Scientist: A tryptophan, the second-to-last residue of its chain, marks the site we're discussing on bacterial ferredoxin:thioredoxin reductase. The target sequence is: MNQVEKIFCPVCQVSFILREEKEAGKKITCPVCGAVLVLEKDNSSWLARRPDDLTPEEEIRARIENFARLRNYKFNELKEPLVEGLLKKYERYGDFYCPCKIDNIPENVCPCLETRQGSVERNGRCHCGLFWK

Our starting design, an 84-residue helical minibinder, is: NNYRERRIYRELRRKAYRIFAELARKGINISFFELYQILSEAYAKKAGIKKKDIYVLIIEAFEDALIELKEKDPEAYKKVMKYQ

Here is the predicted structure of the unmutated complex.
């Protein structure tokens, strides 16, 4: 009997099906936003949390690289300054808000909702120029 | 953190505010990304500083200028953000 169970991603707030074997403490990748997550068993449920053993830079770099891989997007020379902008938003406001958007709201946590909804496909790039077709 | 970067940031912030006021007045539809590219190219050439280093300062300057515009002229702010 295949065990199909949805996991809630605390970064993009979307639930996804995890097709690999579940183990407490295992790192997984959210297939929607690329976030690195850690599995935990809570009674009979599986939860995912953000990792506590990565620096902010390690966390955001892994996320954007995973997301680009999942979507077959590219980076260019703007990647490094935009990572610096993401880290500054994290330092100032407590999360990786898009450095090119003034509203620090959940929808603008990188990769932002607009980008997850296909802005790269429509426009050739995301708003800030981080992800390219 | 050095004095040179602070001077460049202040100049960029003032220029950003003037640009936003003009965009609002004229109703010009240009994205922040396009403005970032134009300014980063111009300042990298003029200042002899790497494009990536100027780009970071431009992003910061634009954010702070937009916060100021929202406070001082919310109607101009709405017009600027309409095209973003």
């Amino acid at each position: 009997m295949n065990q199909v169970e949805k996991i809630f991603c605390p970064v993009c707030q979307v639930s996804f099906i995890l097709r690999e074997e579940k183990e407490a403490g295992k790192k997984i990748t959210c297939p929607v936003c690329g976030a690195v997550l850690v599995l935990e068993k809570d009674n009979s449920s599986w939860l995912a949390r953000r990792p506590d053993d990565l620096t902010p830079e390690e966390e955001i770099r892994a996320r954007i690289e995973n997301f680009a891989r999942l979507r077959n997007y590219k980076f260019n020379e703007l990647k490094e300054p935009l990572v610096e902008g993401l880290l500054k938003k994290y330092e100032r406001y407590g999360d990786f808000y898009c450095p090119c958007k003034i509203d620090n709201i959940p929808e603008n946590v990188c990769p932002c909702l607009e980008t997850r909804q296909g802005s790269v496909e429509r426009n050739g790039r995301c708003h800030c120029g981080l992800f390219w077709k | 953190n050095n004095y040179r970067e602070r001077r460049i940031y202040r100049e960029l912030r003032r220029k950003a505010y003037r640009i936003f006021a003009e965009l609002a007045r004229k109703g010009i539809n240009i994205s922040f990304f396009e403005l970032y590219q134009i300014l980063s190219e111009a300042y990298a050439k003029k200042a002899g500083i790497k494009k990536k280093d100027i780009y970071v300062l431009i992003i910061e300057a634009f954010e702070d200028a937009l916060i100021e515009l929202k406070e001082k002229d919310p109607e101009a702010y709405k017009k600027v953000m309409k095209y973003q």

How are its variants judged?

Colleague: Every structure and outcome here is a computational prediction, and none comes from an assay. Each variant makes its swaps in the best binder so far, which we call the reference, and is compared with it.

Scientist: How does the variant with asparagine in place of Glu60, in the binder's third helix, stack up against the starting design?

Colleague: Behind it in predicted binding. The swap removes a negative charge and shortens the side chain, but neither design can be placed reliably on the target, so contacts offer no explanation.

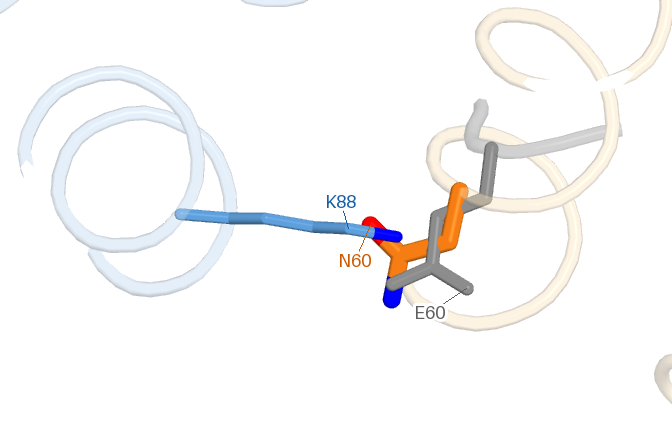
Asparagine in place of Glu60 with target Lys88, showing the old side chain in gray, the new in orange and the target in blue. Dashes in these pictures mark polar contacts in a single prediction; the description keeps to bonds found in a majority of the models.

Scientist: How's binding affected by that same asparagine together with aspartate in place of Glu63, a turn further along?

Colleague: Negatively, by prediction. Aspartate keeps the charge with less reach, but the binding position remains uncertain and I can't say what it contributes.

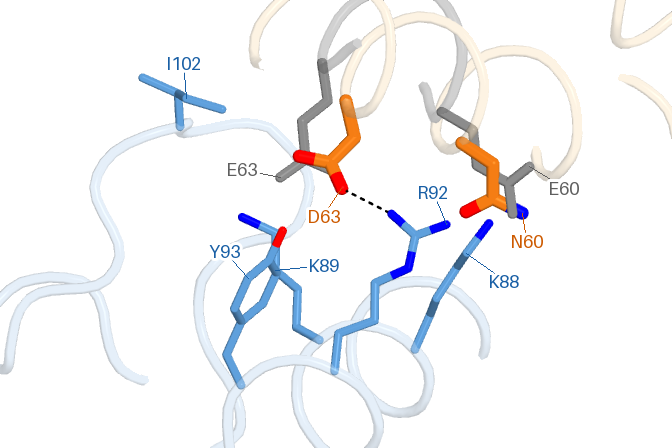
Asparagine in place of Glu60 and aspartate in place of Glu63, with target Lys88, Lys89, Arg92, Tyr93 and Ile102.

Scientist: Does glutamate in place of Phe33, in the second helix, with tyrosine in place of Glu63, damage binding?

Colleague: It does; predicted binding suffers. One position trades a ring for a charge and the other does the reverse, with no dependable structure to show which matters.

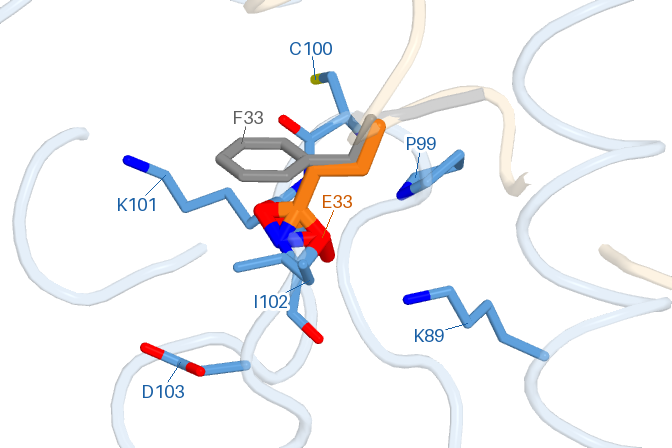
Glutamate in place of Phe33, with the old binder overlaid on the new pose and target Lys89 and Pro99 through Asp103 drawn.

Scientist: Is aspartate in place of Glu60, plus lysine in place of Ile67, an improvement?

Colleague: No, it's a predicted step backward. The third helix gets a shorter acid and a new positive charge, and still has no settled placement to interpret.

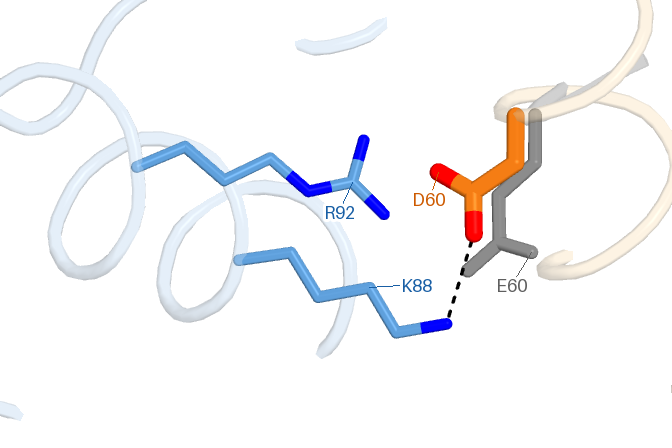
Aspartate in place of Glu60, with target Lys88 and Arg92.

Scientist: On that same helix, how does methionine in place of Tyr55, with valine in place of Ile59, compare?

Colleague: It falls behind in modelled binding, so the starting design remains the reference. Both side chains shrink, but there are no trustworthy contacts to explain the loss.

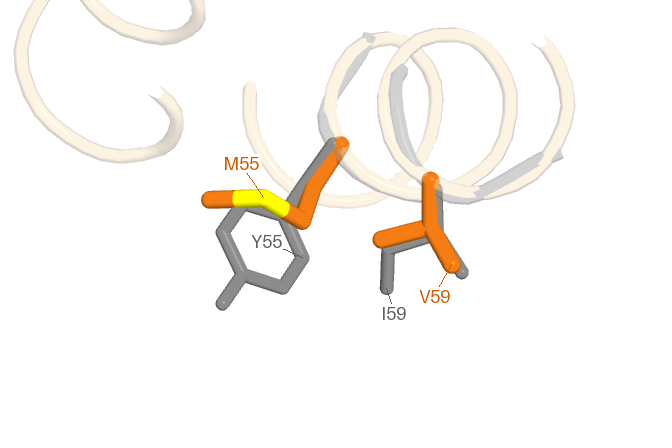
Methionine in place of Tyr55 and valine in place of Ile59, with the old binder overlaid on the new pose and no target residue near enough to draw.

Scientist: How's binding affected by phenylalanine in place of Ile59?

Colleague: Positively, in the prediction, and this becomes the reference. The binder now takes a definite position, with its Phe59 against target Leu82, Gly85 and Pro99. Glycine has no side chain, so it probably leaves a hollow on the target helix that a broad ring fills better than isoleucine does.

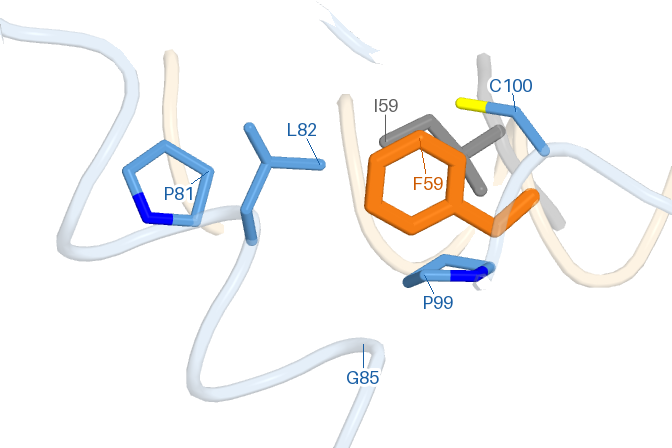
Phenylalanine in place of Ile59, with target Pro81, Leu82, Gly85, Pro99 and Cys100.

Scientist: Tell me whether arginine in place of Tyr36, in the second helix, damages binding.

Colleague: It doesn't; predicted binding improves, and the swap is kept. Both side chains rest on target Cys100. The new contacts lie elsewhere: binder Val56 meets target Pro81, and binder Phe59 reaches Cys100. Perhaps the flexible arginine lets the neighbouring helix settle closer.

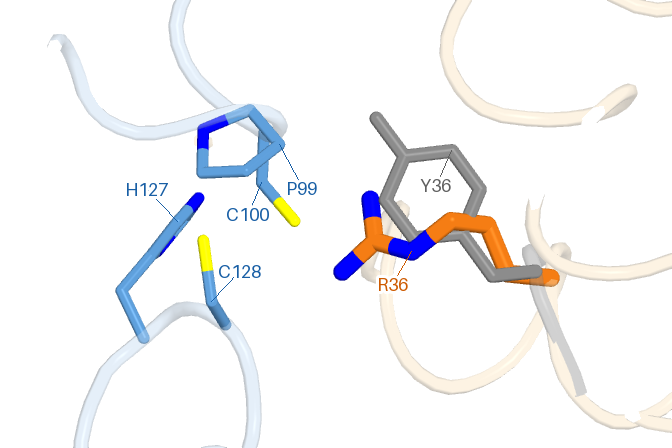
Arginine in place of Tyr36, with target Pro99, Cys100, His127 and Cys128.

Scientist: Is tryptophan in place of Met81, in the fourth helix, an improvement?

Colleague: No, computed binding slips, so the reference stands. Methionine only grazes target Ile102, whereas tryptophan lies against it. That closer contact doesn't explain the setback.

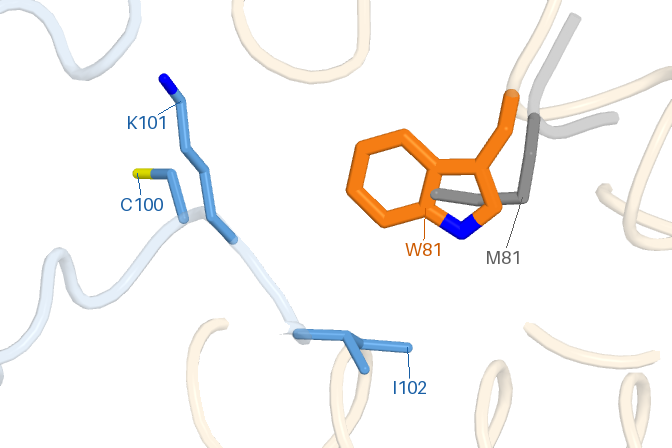
Tryptophan in place of Met81, with target Cys100, Lys101 and Ile102.

Scientist: How does methionine in place of Ile49, in a loop, with alanine in place of Leu66, in the third helix, stack up?

Colleague: Far ahead in predicted binding, and both swaps carry forward. Position 49 has no lasting target contact either way. Leu66 only brushes target Ile102, while the smaller alanine nestles against it. Binder Ile67 loses its contact with Ile102, and binder Gln84 gains a backbone hydrogen bond to target His127. Trimming the leucine may make room for the target loop, though neither swap is tested alone.

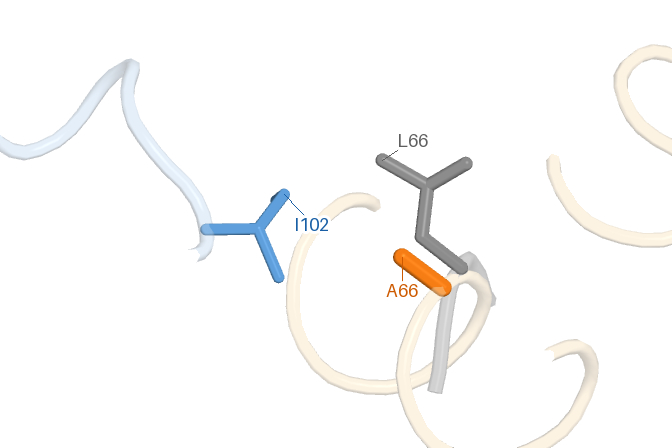
Alanine in place of Leu66, with target Ile102.

Scientist: What does leucine in place of Phe33 do to binding?

Colleague: It's predicted to weaken it, so phenylalanine stays. The ring lies against target Leu78, Arg125, Cys128, Gly129 and Trp132, the tryptophan you mention. Leucine loses Leu78 and Cys128, suggesting that this patch calls for breadth as well as hydrophobicity.

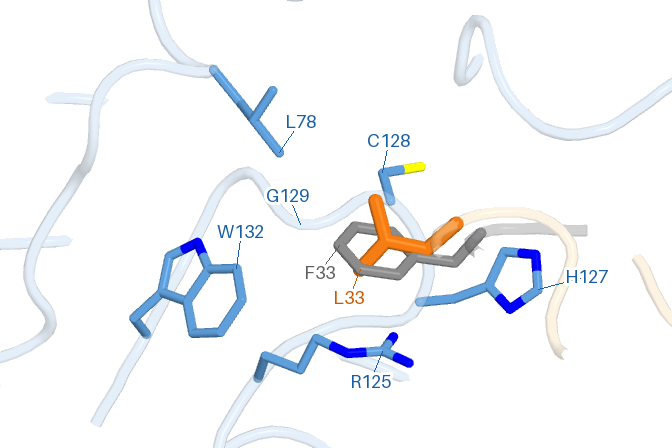
Leucine in place of Phe33, with target Leu78, Arg125, Cys128, Gly129 and Trp132.

Scientist: Does valine in place of Tyr77, in the fourth helix, harm binding?

Colleague: It does; predicted binding suffers badly. Tyrosine only skims target Ile102 and Asp103, yet with valine the binder has no reliable placement. Such light contacts hardly explain that. The tyrosine may support the binder's own fold, and valine is generally a poor helix former.

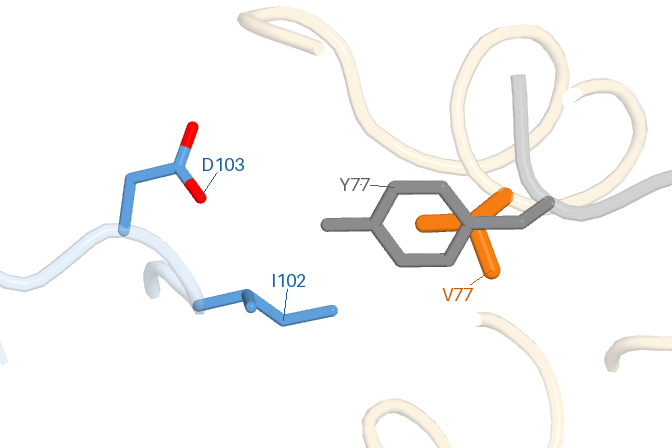
Valine in place of Tyr77, with target Ile102 and Asp103.

Scientist: Is lysine in place of Glu5, in the first helix, together with tryptophan in place of Met81, an improvement?

Colleague: Yes, a predicted improvement, and the new reference. Neither residue at position 5 holds a contact with the target, and methionine and tryptophan now both sit against target Ile102, so contacts don't explain the gain. The same tryptophan hurts in the earlier background, so the difference could come from the charge reversal or from the swaps at 49 and 66.

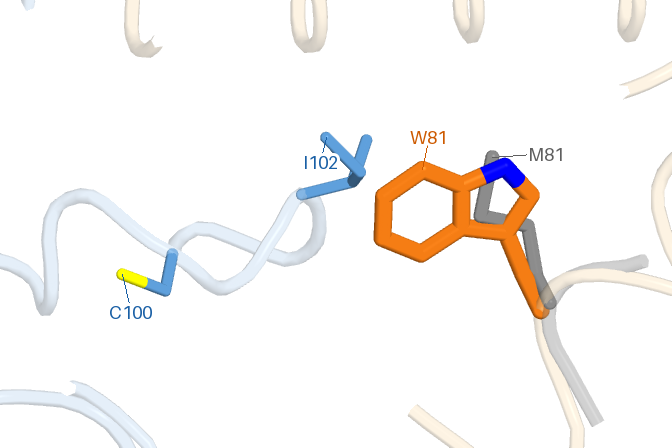
Tryptophan in place of Met81, with target Cys100 and Ile102.

Scientist: In the third helix, how does histidine in place of Phe62, with glutamine in place of Glu63, compare with the reference?

Colleague: Far behind it, as modelled. Glu63 forms salt bridges with target Lys89 and Arg92, hydrogen-bonds to Tyr93, and leans on Tyr93 and Ile102. Neutral glutamine still touches Ile102 and hydrogen-bonds to its backbone and to Lys89, but the salt bridges and Tyr93 contacts go. Position 62 touches the target only lightly either way. Binder Glu60 picks up target Lys88, while binder Gln84 loses the backbone hydrogen bond that in the reference goes to target Lys101. Losing the charge is a plausible cause, but the histidine may contribute.

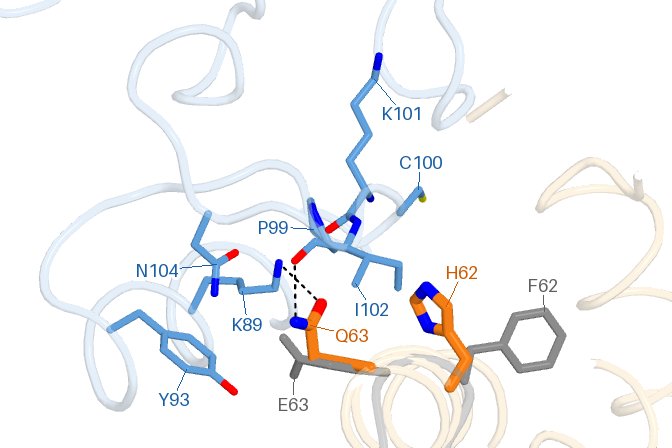
Histidine in place of Phe62 and glutamine in place of Glu63, with target Lys89, Tyr93, Pro99 through Ile102, and Asn104.

Scientist: How's binding affected by methionine in place of Val56, in the third helix, and lysine in place of Gln84, at the binder's tail?

Colleague: Very negatively, by prediction. Val56 fits against target Pro81, Glu84 and Lys88. The longer methionine loses Lys88, and binder Phe59 comes off target Gly85, hinting at a shifted helix. The tail also loses its bond to target Lys101, so either swap could be responsible.

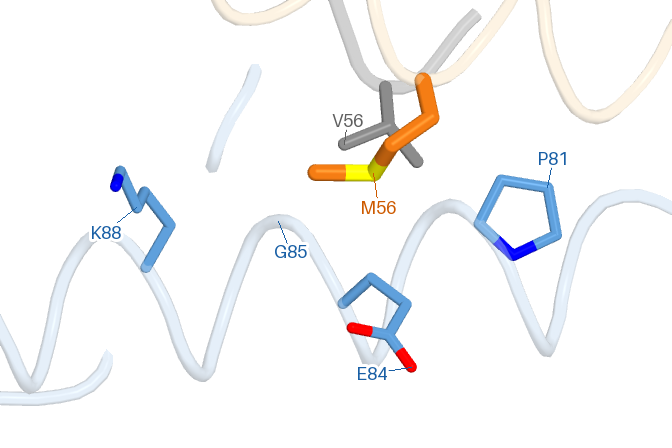
Methionine in place of Val56, with target Pro81, Glu84, Gly85 and Lys88.

Scientist: Does glutamate in place of Ser31, in a loop, with histidine in place of Phe33, damage binding?

Colleague: It does; expected binding drops sharply, and the binder's position becomes uncertain. In the reference, Ser31 just grazes target Arg125, while Phe33 covers the patch around target Trp132. A smaller, polar ring probably suits that patch poorly, though the added charge may also matter.

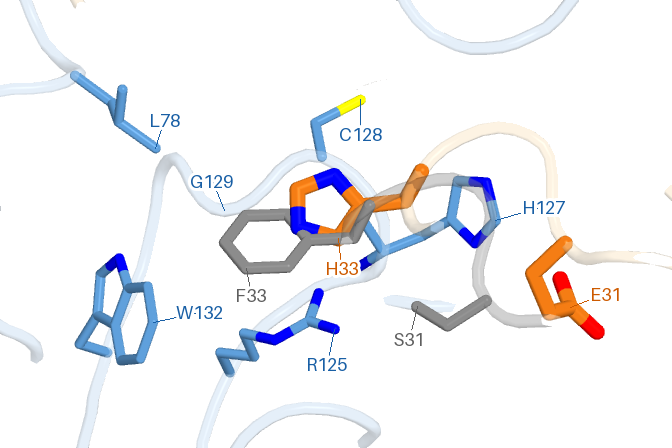
Glutamate in place of Ser31 and histidine in place of Phe33, with target Leu78, Arg125, Cys128 and Trp132.

Scientist: Is methionine in place of Arg36, with tyrosine in place of Val56, an improvement?

Colleague: No, it's a large predicted step backward. Methionine gives up arginine's contact with target Cys100, and tyrosine keeps target Lys88 but loses Pro81 and Glu84. The tail's bond to target Lys101 goes too. Tyrosine may be too bulky here, but its effect isn't isolated.

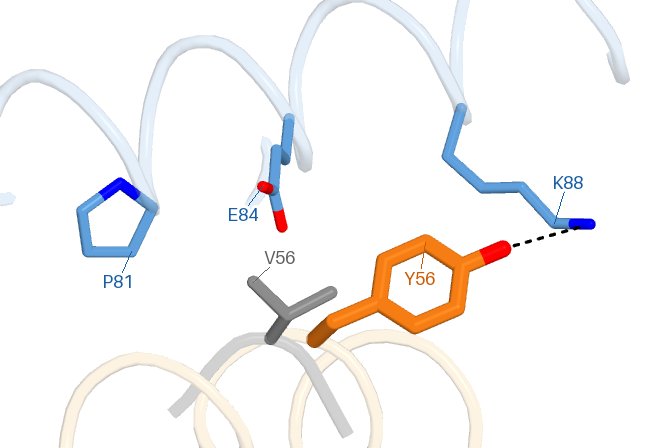
Tyrosine in place of Val56, with target Pro81, Glu84 and Lys88.

Scientist: Which design comes out best overall?

Colleague: The one carrying Lys5, Arg36, Met49, Phe59, Ala66 and Trp81. Its predicted binding is far better than the start's, and its interface is modelled with confidence. Its sequence is: NNYRKRRIYRELRRKAYRIFAELARKGINISFFELRQILSEAYAKKAGMKKKDIYVLIFEAFEDAAIELKEKDPEAYKKVWKYQ

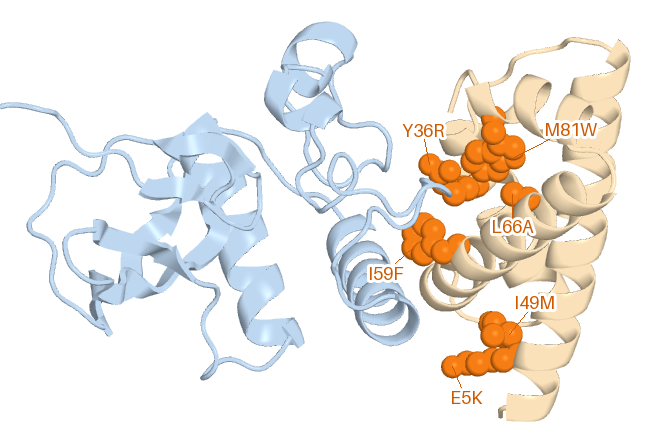
The final complex, with the target pale blue, the binder pale orange and the side chains that differ from the start as orange spheres.

Scientist: So what does this target want from a binder?

Colleague: The predictions favor broad, nonpolar rings at binder positions 59 and 33, the first over target Leu82, Gly85, Pro99 and Cys100, the second spanning the patch from Leu78 to Trp132. They favor acids facing the target's basic residues: binder Glu63 pairs with target Lys89 and Arg92, and binder Asp64 with Arg92.

Around those, the favored binder sets Lys52, Tyr55 and a compact Val56 against target Pro81, and Arg36 against target Cys100. Its small Ala66 and large Trp81 share target Ile102, and its tail makes a backbone hydrogen bond to target Lys101.

The predictions argue against trading the binder's Phe33 or Tyr77 for smaller aliphatic residues, even though the tyrosine scarcely meets the target. Less firmly, since those swaps come in pairs, they argue against adding bulk at 56 or removing the charge at 63.